Student: The target is a response regulator receiver domain-containing protein from Streptomyces sp. Ag82_O1-15.

Its sequence is: MTATSPEGHTGLLRPEGSPVRVLIVEDEPAMAELLSTALGYEGWQTRSVGDAGTAIQAACEFGPDVVVLDMMLPHLDGPTVLRKLRTDLPGVPLLVLSATAKEDVEDRIAGLLRGEDD

The starting minibinder, 63 residues long, is: SLRKEIEELEKRMEKLLEKMIKLIADLIRSSRKSDKNGDYIVDIGGFKKKESILRKLIEALEQ

Co-folded model of the target and the binder:
Amino acid sequence: MTATSPEGHTGLLRPEGSPVRVLIVEDEPAMAELLSTALGYEGWQTRSVGDAGTAIQAACEFGPDVVVLDMMLPHLDGPTVLRKLRTDLPGVPLLVLSATAKEDVEDRIAGLLRGEDD
Amino acid sequence: SLRKEIEELEKRMEKLLEKMIKLIADLIRSSRKSDKNGDYIVDIGGFKKKESILRKLIEALEQ
């Protein structure tokens, strides 16, 4: 089939041709809804969770191709979720949403990995 | 020109979302071609703050 829709879309699918799956870890409902809506228009399947207790289970059940993780909300234990995702889903890439300088978040991620080495 | 500022914020929001979609696609493609996982960090702090301010301004104007 040569018919495609590349202009407003990436054309990206799972290898078997089903929609890309995106897990959204975001505890602000308006942002979660915005992201879910925008990604849905791209043709991707989304699931959102607002707390650490359900994020790991949801990731295991949903089987995402990528996780969008908001690290900057005070009530979401992002570092713990990040560590568990790295452990339980090591092949799944991560997009980290930050409200501050990028290097501060990268330092926190590095510190978490270094702490496990202790 | 409050209306113009609202339109500008909406345009920035759309561009941010388009950039996030492209980054996600690139991240997935890179993961499939490489043994390394890529992580990206996207600064959305300006967007969240401006959206909240915009909502408050709209509410004030409607009263």
């Amino acid at each position: 089939m040569t018919a495609t829709s590349p202009e407003g879309h990436t054309g990206l699918l799972r290898p078997e041709g089903s929609p890309v799956r995106v897990l959204i870890v975001e505890d602000e409902p308006a942002m979660a809804e915005l992201l879910s809506t925008a990604l849905g228009y791209e043709g991707w399947q989304t699931r959102s969770v607002g707390d650490a207790g359900t994020a790991i289970q949801a990731a295991c059940e949903f089987g995402p191709d990528v996780v969008v993780l908001d690290m900057m909300l005070p009530h979401l234990d992002g570092p713990t979720v990040l560590r568990k995702l790295r452990t339980d889903l090591p092949g799944v890439p991560l997009l980290v949403l930050s409200a501050t300088a990028k290097e501060d978040v990268e330092d926190r991620i590095a510190g978490l990995l270094r702490g496990e080495d202790d | 020109s409050l209306r113009k500022e609202i339109e500008e914020l909406e345009k920035r929001m759309e561009k941010l979302l388009e950039k996030m979609i492209k980054l996600i696609a690139d991240l997935i493609r890179s993961s499939r071609k490489s043994d390394k996982n890529g992580d990206y960090i996207v600064d959305i702090g300006g967007f969240k703050k401006k959206e909240s301010i915009l909502r408050k301004l709209i509410e004030a104007l409607e009263q």

What is the site like?

Tutor: It is a largely hydrophobic surface of helices and strands, including target Met31, Leu34, Trp44, Val66, Leu95 and Leu97, beside an acidic cluster of Glu26, Glu28 and Asp70. The binder's first helix lies across it, its strand pairs with the target's strand from Leu94 to Ser98, and its second helix reaches the acids. Nothing has been assayed; all structures and binding effects are model predictions.

Student: What does K48R do in the second helix?

Tutor: It is predicted to be neutral. Binder Lys48 forms salt bridges with target Glu26, Glu28 and Asp70. Arginine keeps the charge but trades Glu28 for packing against target Met72, while binder Met13 loses target Leu34. The starting design remains the incumbent, our best so far.

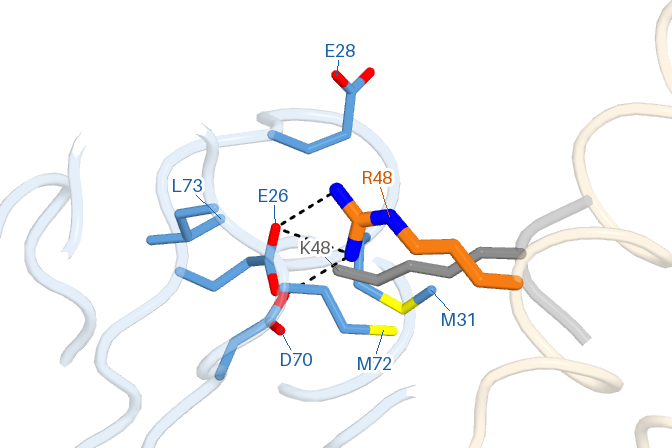
K48R, with the old binder overlaid on the new pose, shows the old side chain in gray, the new in orange, and target residues including Glu26, Glu28 and Asp70 in blue. These views use one predicted model apiece and draw its polar contacts as dashes; some don't hold up in repeat predictions, and the text doesn't count them.

Student: What about M20K with R29F, in the first helix?

Tutor: Predicted binding is weaker. Binder Met20 rests against target Leu35, Leu95 and Leu97, and binder Arg29 hydrogen-bonds to the backbone of target Thr10. The mutant has no reliable pose. A charge among leucines could be costly, but so could removing that hydrogen bond.

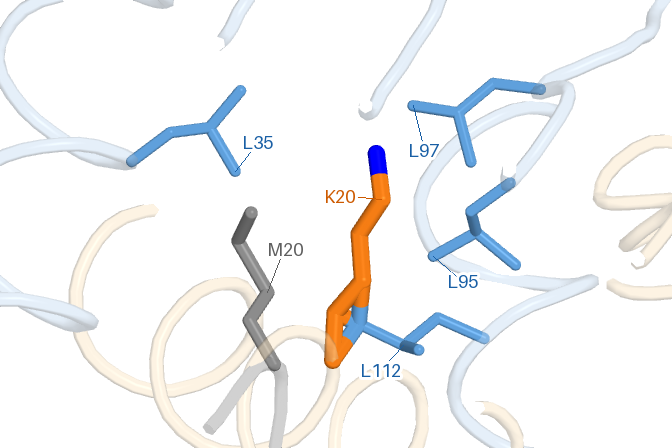
M20K is shown beside target Leu35, Leu95 and Leu97.

Student: And R29F paired with L27K?

Tutor: This pair comes out behind in the prediction. Binder Leu27 normally covers target Pro93, a nonpolar ring that probably suits leucine better than lysine. The mutant's placement is uncertain, however, and R29F may contribute here too.

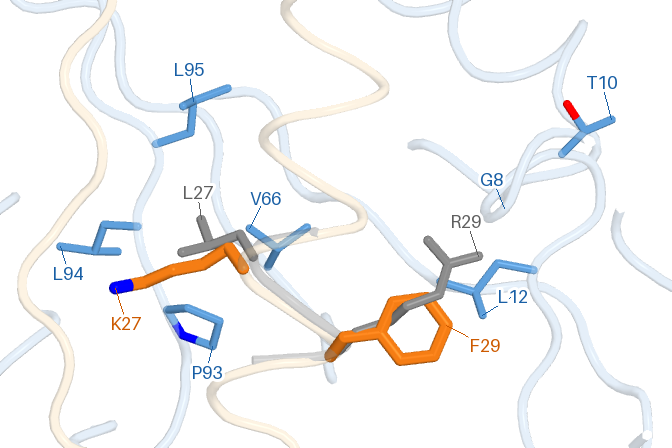
L27K and R29F appear with target Thr10, Leu12 and Pro93.

Student: How does I24A with L27F fare?

Tutor: It is expected to hurt. Binder Ile24 sits among target Leu39, Trp44, Val66 and Leu95. Alanine might leave a cavity there, and phenylalanine might crowd target Pro93, though there is no dependable pose to check either idea.

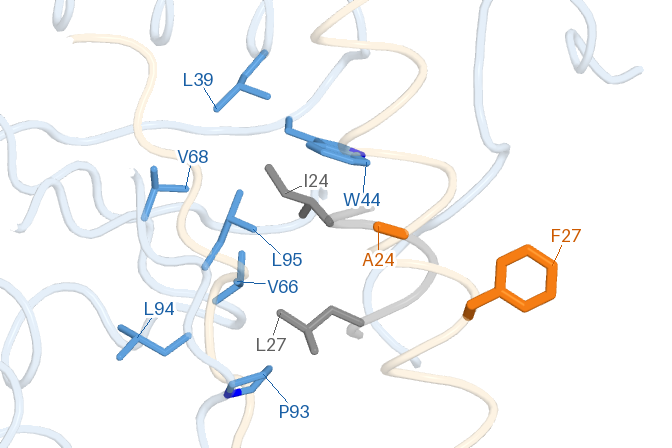
I24A and L27F are overlaid on the earlier pose near target Trp44, Val66 and Pro93.

Student: What if M20K comes with I28L?

Tutor: The predicted effect is negative, again without a trustworthy pose. Binder Ile28 fits against target Leu12, Val20, Asp65 and Val66. Leucine alters its branching, while lysine again threatens the hydrophobic contacts of binder Met20. Their effects cannot be separated.

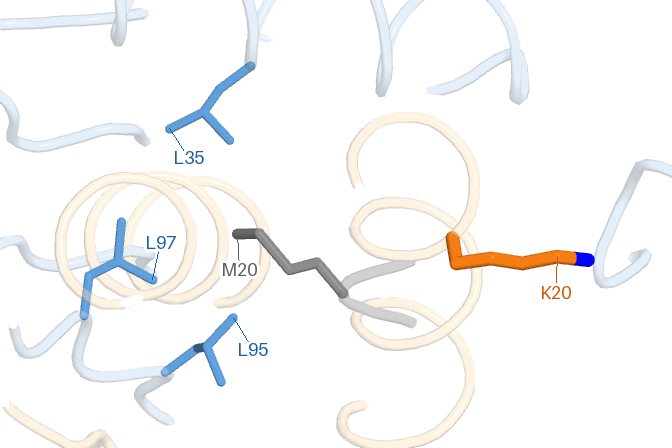
M20K is overlaid on the earlier pose beside target Leu35, Leu95 and Leu97.

Student: And L27E with I28R?

Tutor: That mutant is predicted to be deleterious. Both edits put charges where the first helix meets nonpolar target residues such as Pro93 and Val66. Stripping water from those charges may be expensive, but the new contacts are unresolved.

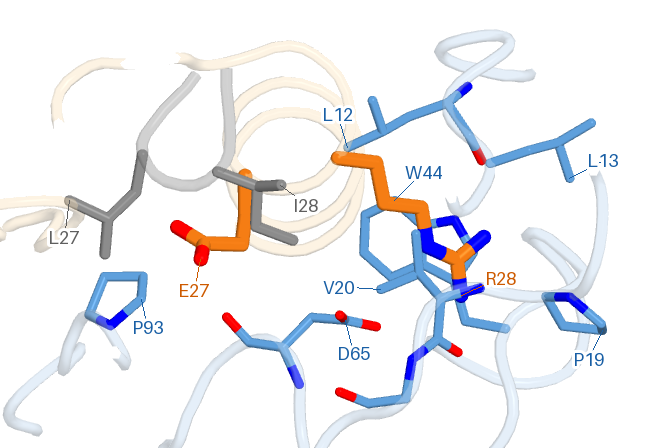
I28R and L27E are overlaid on the earlier pose near target Leu12, Val20, Asp65 and Pro93.

Student: What happens with I44F and E51F in the second helix?

Tutor: Predicted binding is stronger, and this mutant becomes the incumbent. Binder Phe44 retains isoleucine's contact with target Leu97 and backbone bond to Ser98, and also reaches Met72. Binder Glu51 has no stable partner, whereas Phe51 covers target Ala30, Met31 and Leu34. Together, the rings plausibly bury more hydrophobic surface, although binder Met13 loses target Leu34.

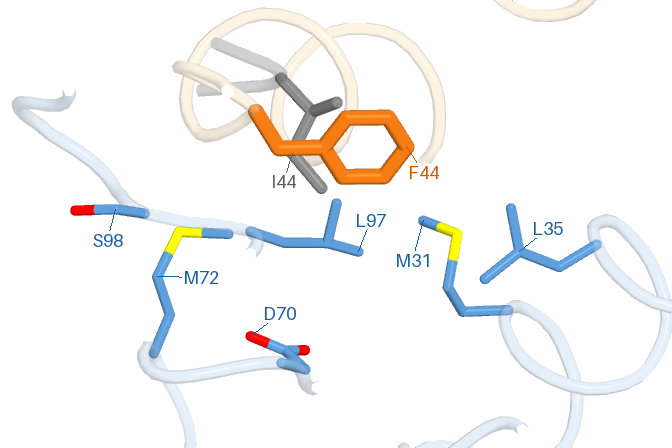
I44F is shown with target Met72, Leu97 and Ser98.

Student: What does Y40L do in the strand?

Tutor: It is expected to help, and is carried forward. Leucine preserves the backbone hydrogen bonds to target Leu94 and Val96 and adds packing against Leu95. The smaller aliphatic side chain may fit better there, even though binder Leu27 loses target Leu94 and binder Ile28 loses target Val20.

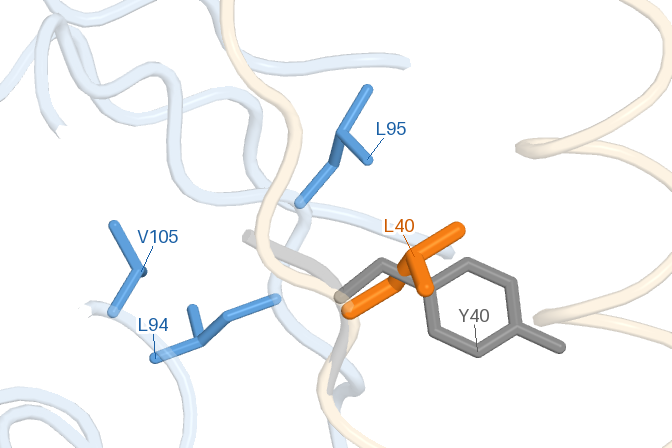
Y40L appears beside target Leu94, Leu95 and Val105.

Student: How about G45K together with K48R?

Tutor: The pair comes out ahead in the prediction and joins the incumbent. Binder Gly45 only grazes the target, while Lys45 rests against target Ala99. Binder Arg48 bridges target Glu28 as well as the Glu26 and Asp70 that lysine holds here, and binder Phe44 gains target Met31. Since K48R alone looks neutral in the starting design, the gain may depend on Lys45 or on the altered surroundings.

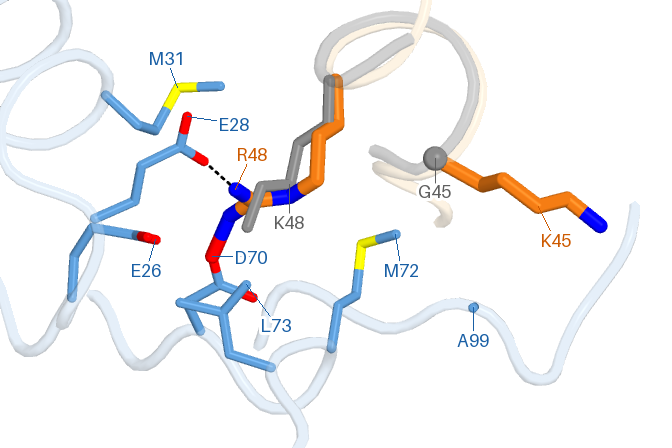
K48R and G45K are shown with target Glu26, Glu28, Asp70 and Ala99.

Student: What does adding a hydroxyl through F44Y do?

Tutor: It weakens predicted binding. The ring keeps target Met72 and Leu97 but exchanges Met31 for Asp70. Binder Arg48 also loses target Met31, and binder Asn37 loses packing against target Gly91. The polar hydroxyl perhaps sits poorly in this mostly greasy pocket.

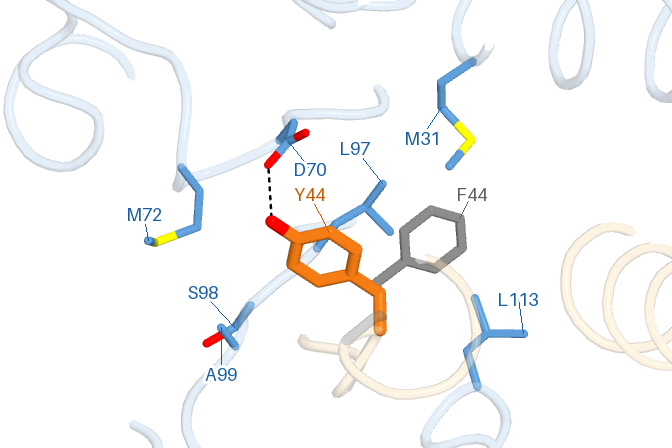
F44Y appears among target Met31, Asp70, Met72 and Leu97.

Student: And L23K with R32L, in the first helix?

Tutor: The predicted effect is strongly negative. Binder Arg32 hydrogen-bonds to the backbone of target Leu13, which a leucine side chain cannot do, while binder Leu23 merely brushes target Val105. Neither replacement holds a contact, the pose moves, and binder Ile41 loses target Val96. Arg32 may anchor the helix end, but L23K could also matter.

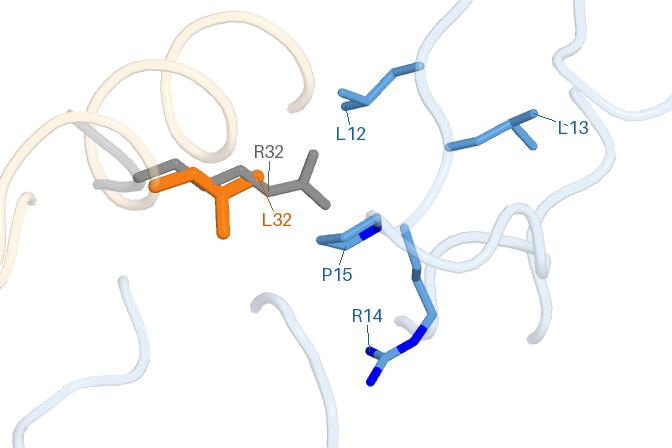
R32L is shown near target Leu13, Arg14 and Pro15.

Student: What about I24E with D39N?

Tutor: Predicted binding is much weaker, with no reliable placement. Glutamate brings charge to where binder Ile24 meets target Trp44, Val66 and Leu95. In the binder's loop, asparagine removes the charge that Asp39 uses to pair with target Arg86. Either change could be damaging.

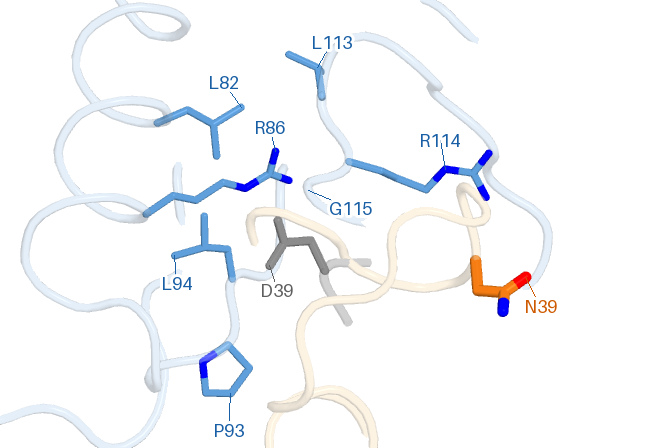
D39N is overlaid on the earlier pose beside target Arg86 and Leu94.

Student: Does I28V change anything?

Tutor: Predicted binding is about the same, so isoleucine stays. Both side chains contact target Leu12 and Val66, suggesting that a slightly smaller branched hydrophobe is enough here.

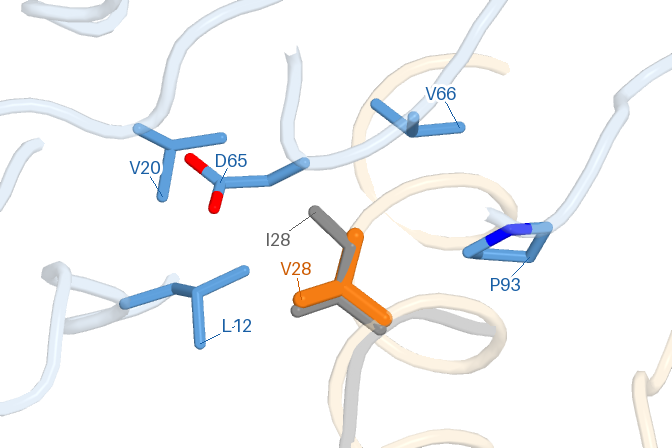
I28V appears with target Leu12, Val20 and Val66.

Student: And L17F, earlier in that helix?

Tutor: It is expected to hurt badly. Binder Leu17 touches target Ala38, and phenylalanine adds Leu34 and Leu35, while binder Val42 loses target Leu97. The contacts do not readily explain so large a drop. Perhaps the ring's bulk disturbs how the rest of the binder sits.

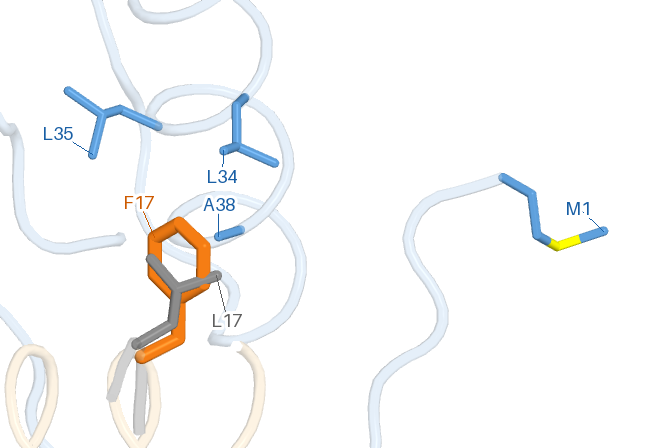
L17F is shown against target Leu34, Leu35 and Ala38.

Student: How does D39E with K50D do?

Tutor: It comes out level in the prediction and is not kept. Binder Glu39 preserves the salt bridge to target Arg86 but swaps its Leu94 contacts for Val96. Binder Lys50 has no steady partner, and Asp50 only skims target Arg108. The pose shifts and some packing on target Leu95 and Leu97 goes, so the contacts only partly explain the tie.

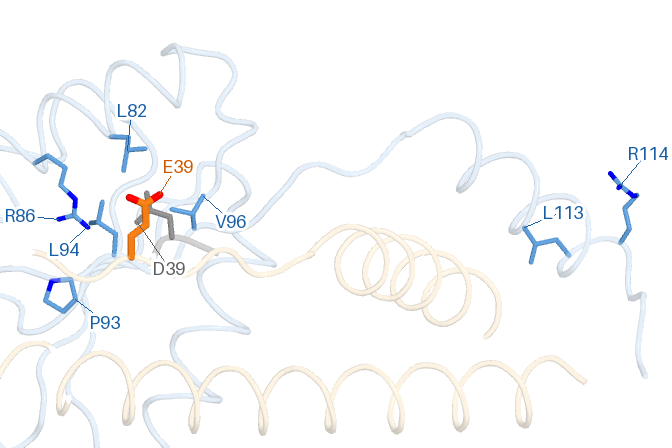
D39E appears near target Arg86, Leu94 and Val96.

Student: What about K19D with F44I?

Tutor: This mutant is predicted to be deleterious. Binder Lys19 lies against target Val105, a contact aspartate does not keep. Restoring binder Ile44 gives up target Met31, and binder Val42 loses target Leu97, although binder Ile41 gains target Val105. That fits a preference for Phe44 without isolating it.

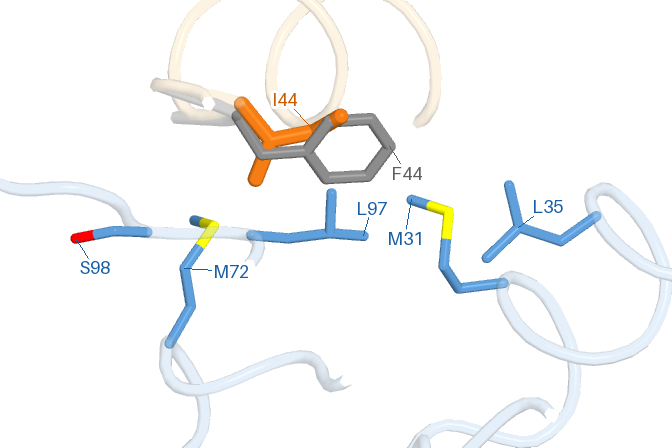
F44I is shown with target Met31, Met72 and Leu97.

Student: And G38V in the loop?

Tutor: The predicted effect is neutral, and the incumbent stands. Binder Gly38 hardly reaches target Pro93, whereas valine makes a backbone hydrogen bond with target Leu94. Binder Leu23 gains target Ile109, but binder Met20 loses target Leu95, so the changes may cancel.

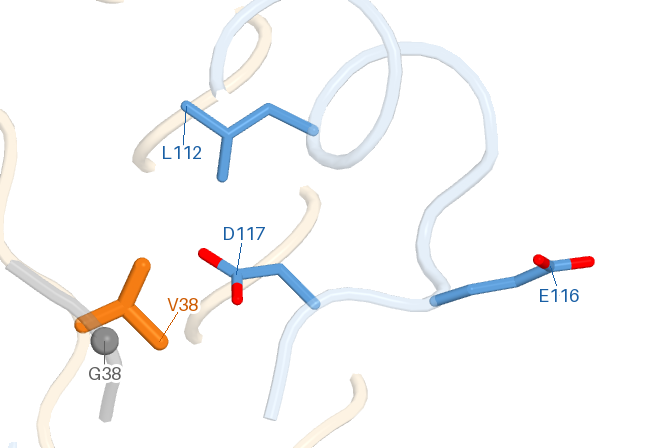
G38V appears with target Leu112, Glu116 and Asp117.

Student: What do M20Y and I21Y do together?

Tutor: They come out far behind in the prediction. Binder Met20 contacts target Leu35 and Leu95, while Tyr20 finds no lasting partner. At binder position 21, tyrosine keeps target Leu39 and Glu42 and hydrogen-bonds to the Ala38 backbone, but loses Trp44. Packing against target Gly91 and Ala30 also thins. The two rings may be too bulky for this helix face.

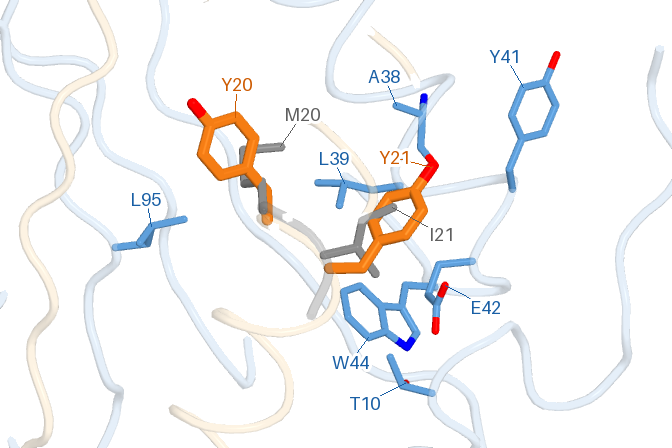
I21Y and M20Y are shown near target Ala38, Glu42, Trp44 and Leu95.

Student: And V42I with K45F?

Tutor: Predicted binding is essentially unchanged, so neither is kept. Binder Ile42 retains the strand pairing and contacts with target Leu95 and Leu97, though not Val105. Binder Phe45 meets target Ala99 as lysine does, hinting that this contact needs no charge.

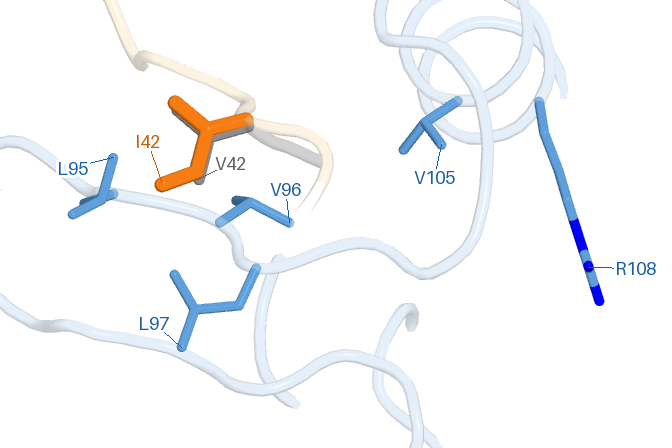
V42I appears beside target Leu95, Leu97 and Val105.

Student: Which design is best overall?

Tutor: The one carrying Y40L, I44F, G45K, K48R and E51F. It comes out far ahead of the start in the prediction, with a confidently modelled interface.

Its sequence is: SLRKEIEELEKRMEKLLEKMIKLIADLIRSSRKSDKNGDLIVDFKGFRKKFSILRKLIEALEQ

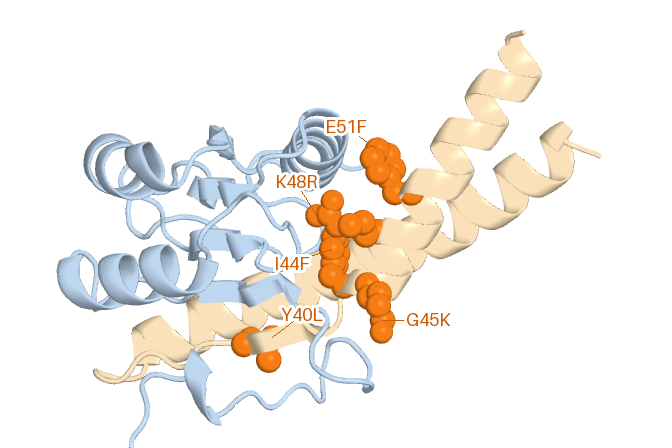
The final complex shows the target in pale blue and the binder in pale orange, with side chains that differ from the start as orange spheres.

Student: So what does this target want from a binder?

Tutor: Along the first helix, the predictions favor medium-sized, nonaromatic hydrophobes at binder positions 17, 20, 21, 24, 27 and 28, with valine tolerated at 28. Binder Arg29 and Arg32 supply hydrogen bonds to the target's backbone, and an acid at binder position 39 pairs with target Arg86. In the strand, they favor backbone pairing supported by aliphatic side chains at 40 and 42.

On the second helix, the favored combination is Phe44 and Phe51 around target Met31, a side chain at 45 that reaches target Ala99, and a positive charge at 48 facing the acidic cluster.

The predictions argue most directly against phenylalanine at 17 and tyrosine at 44. They also disfavor charges or large rings elsewhere on the first helix's hydrophobic face, and replacing Arg29 or Arg32, though that evidence comes from paired edits.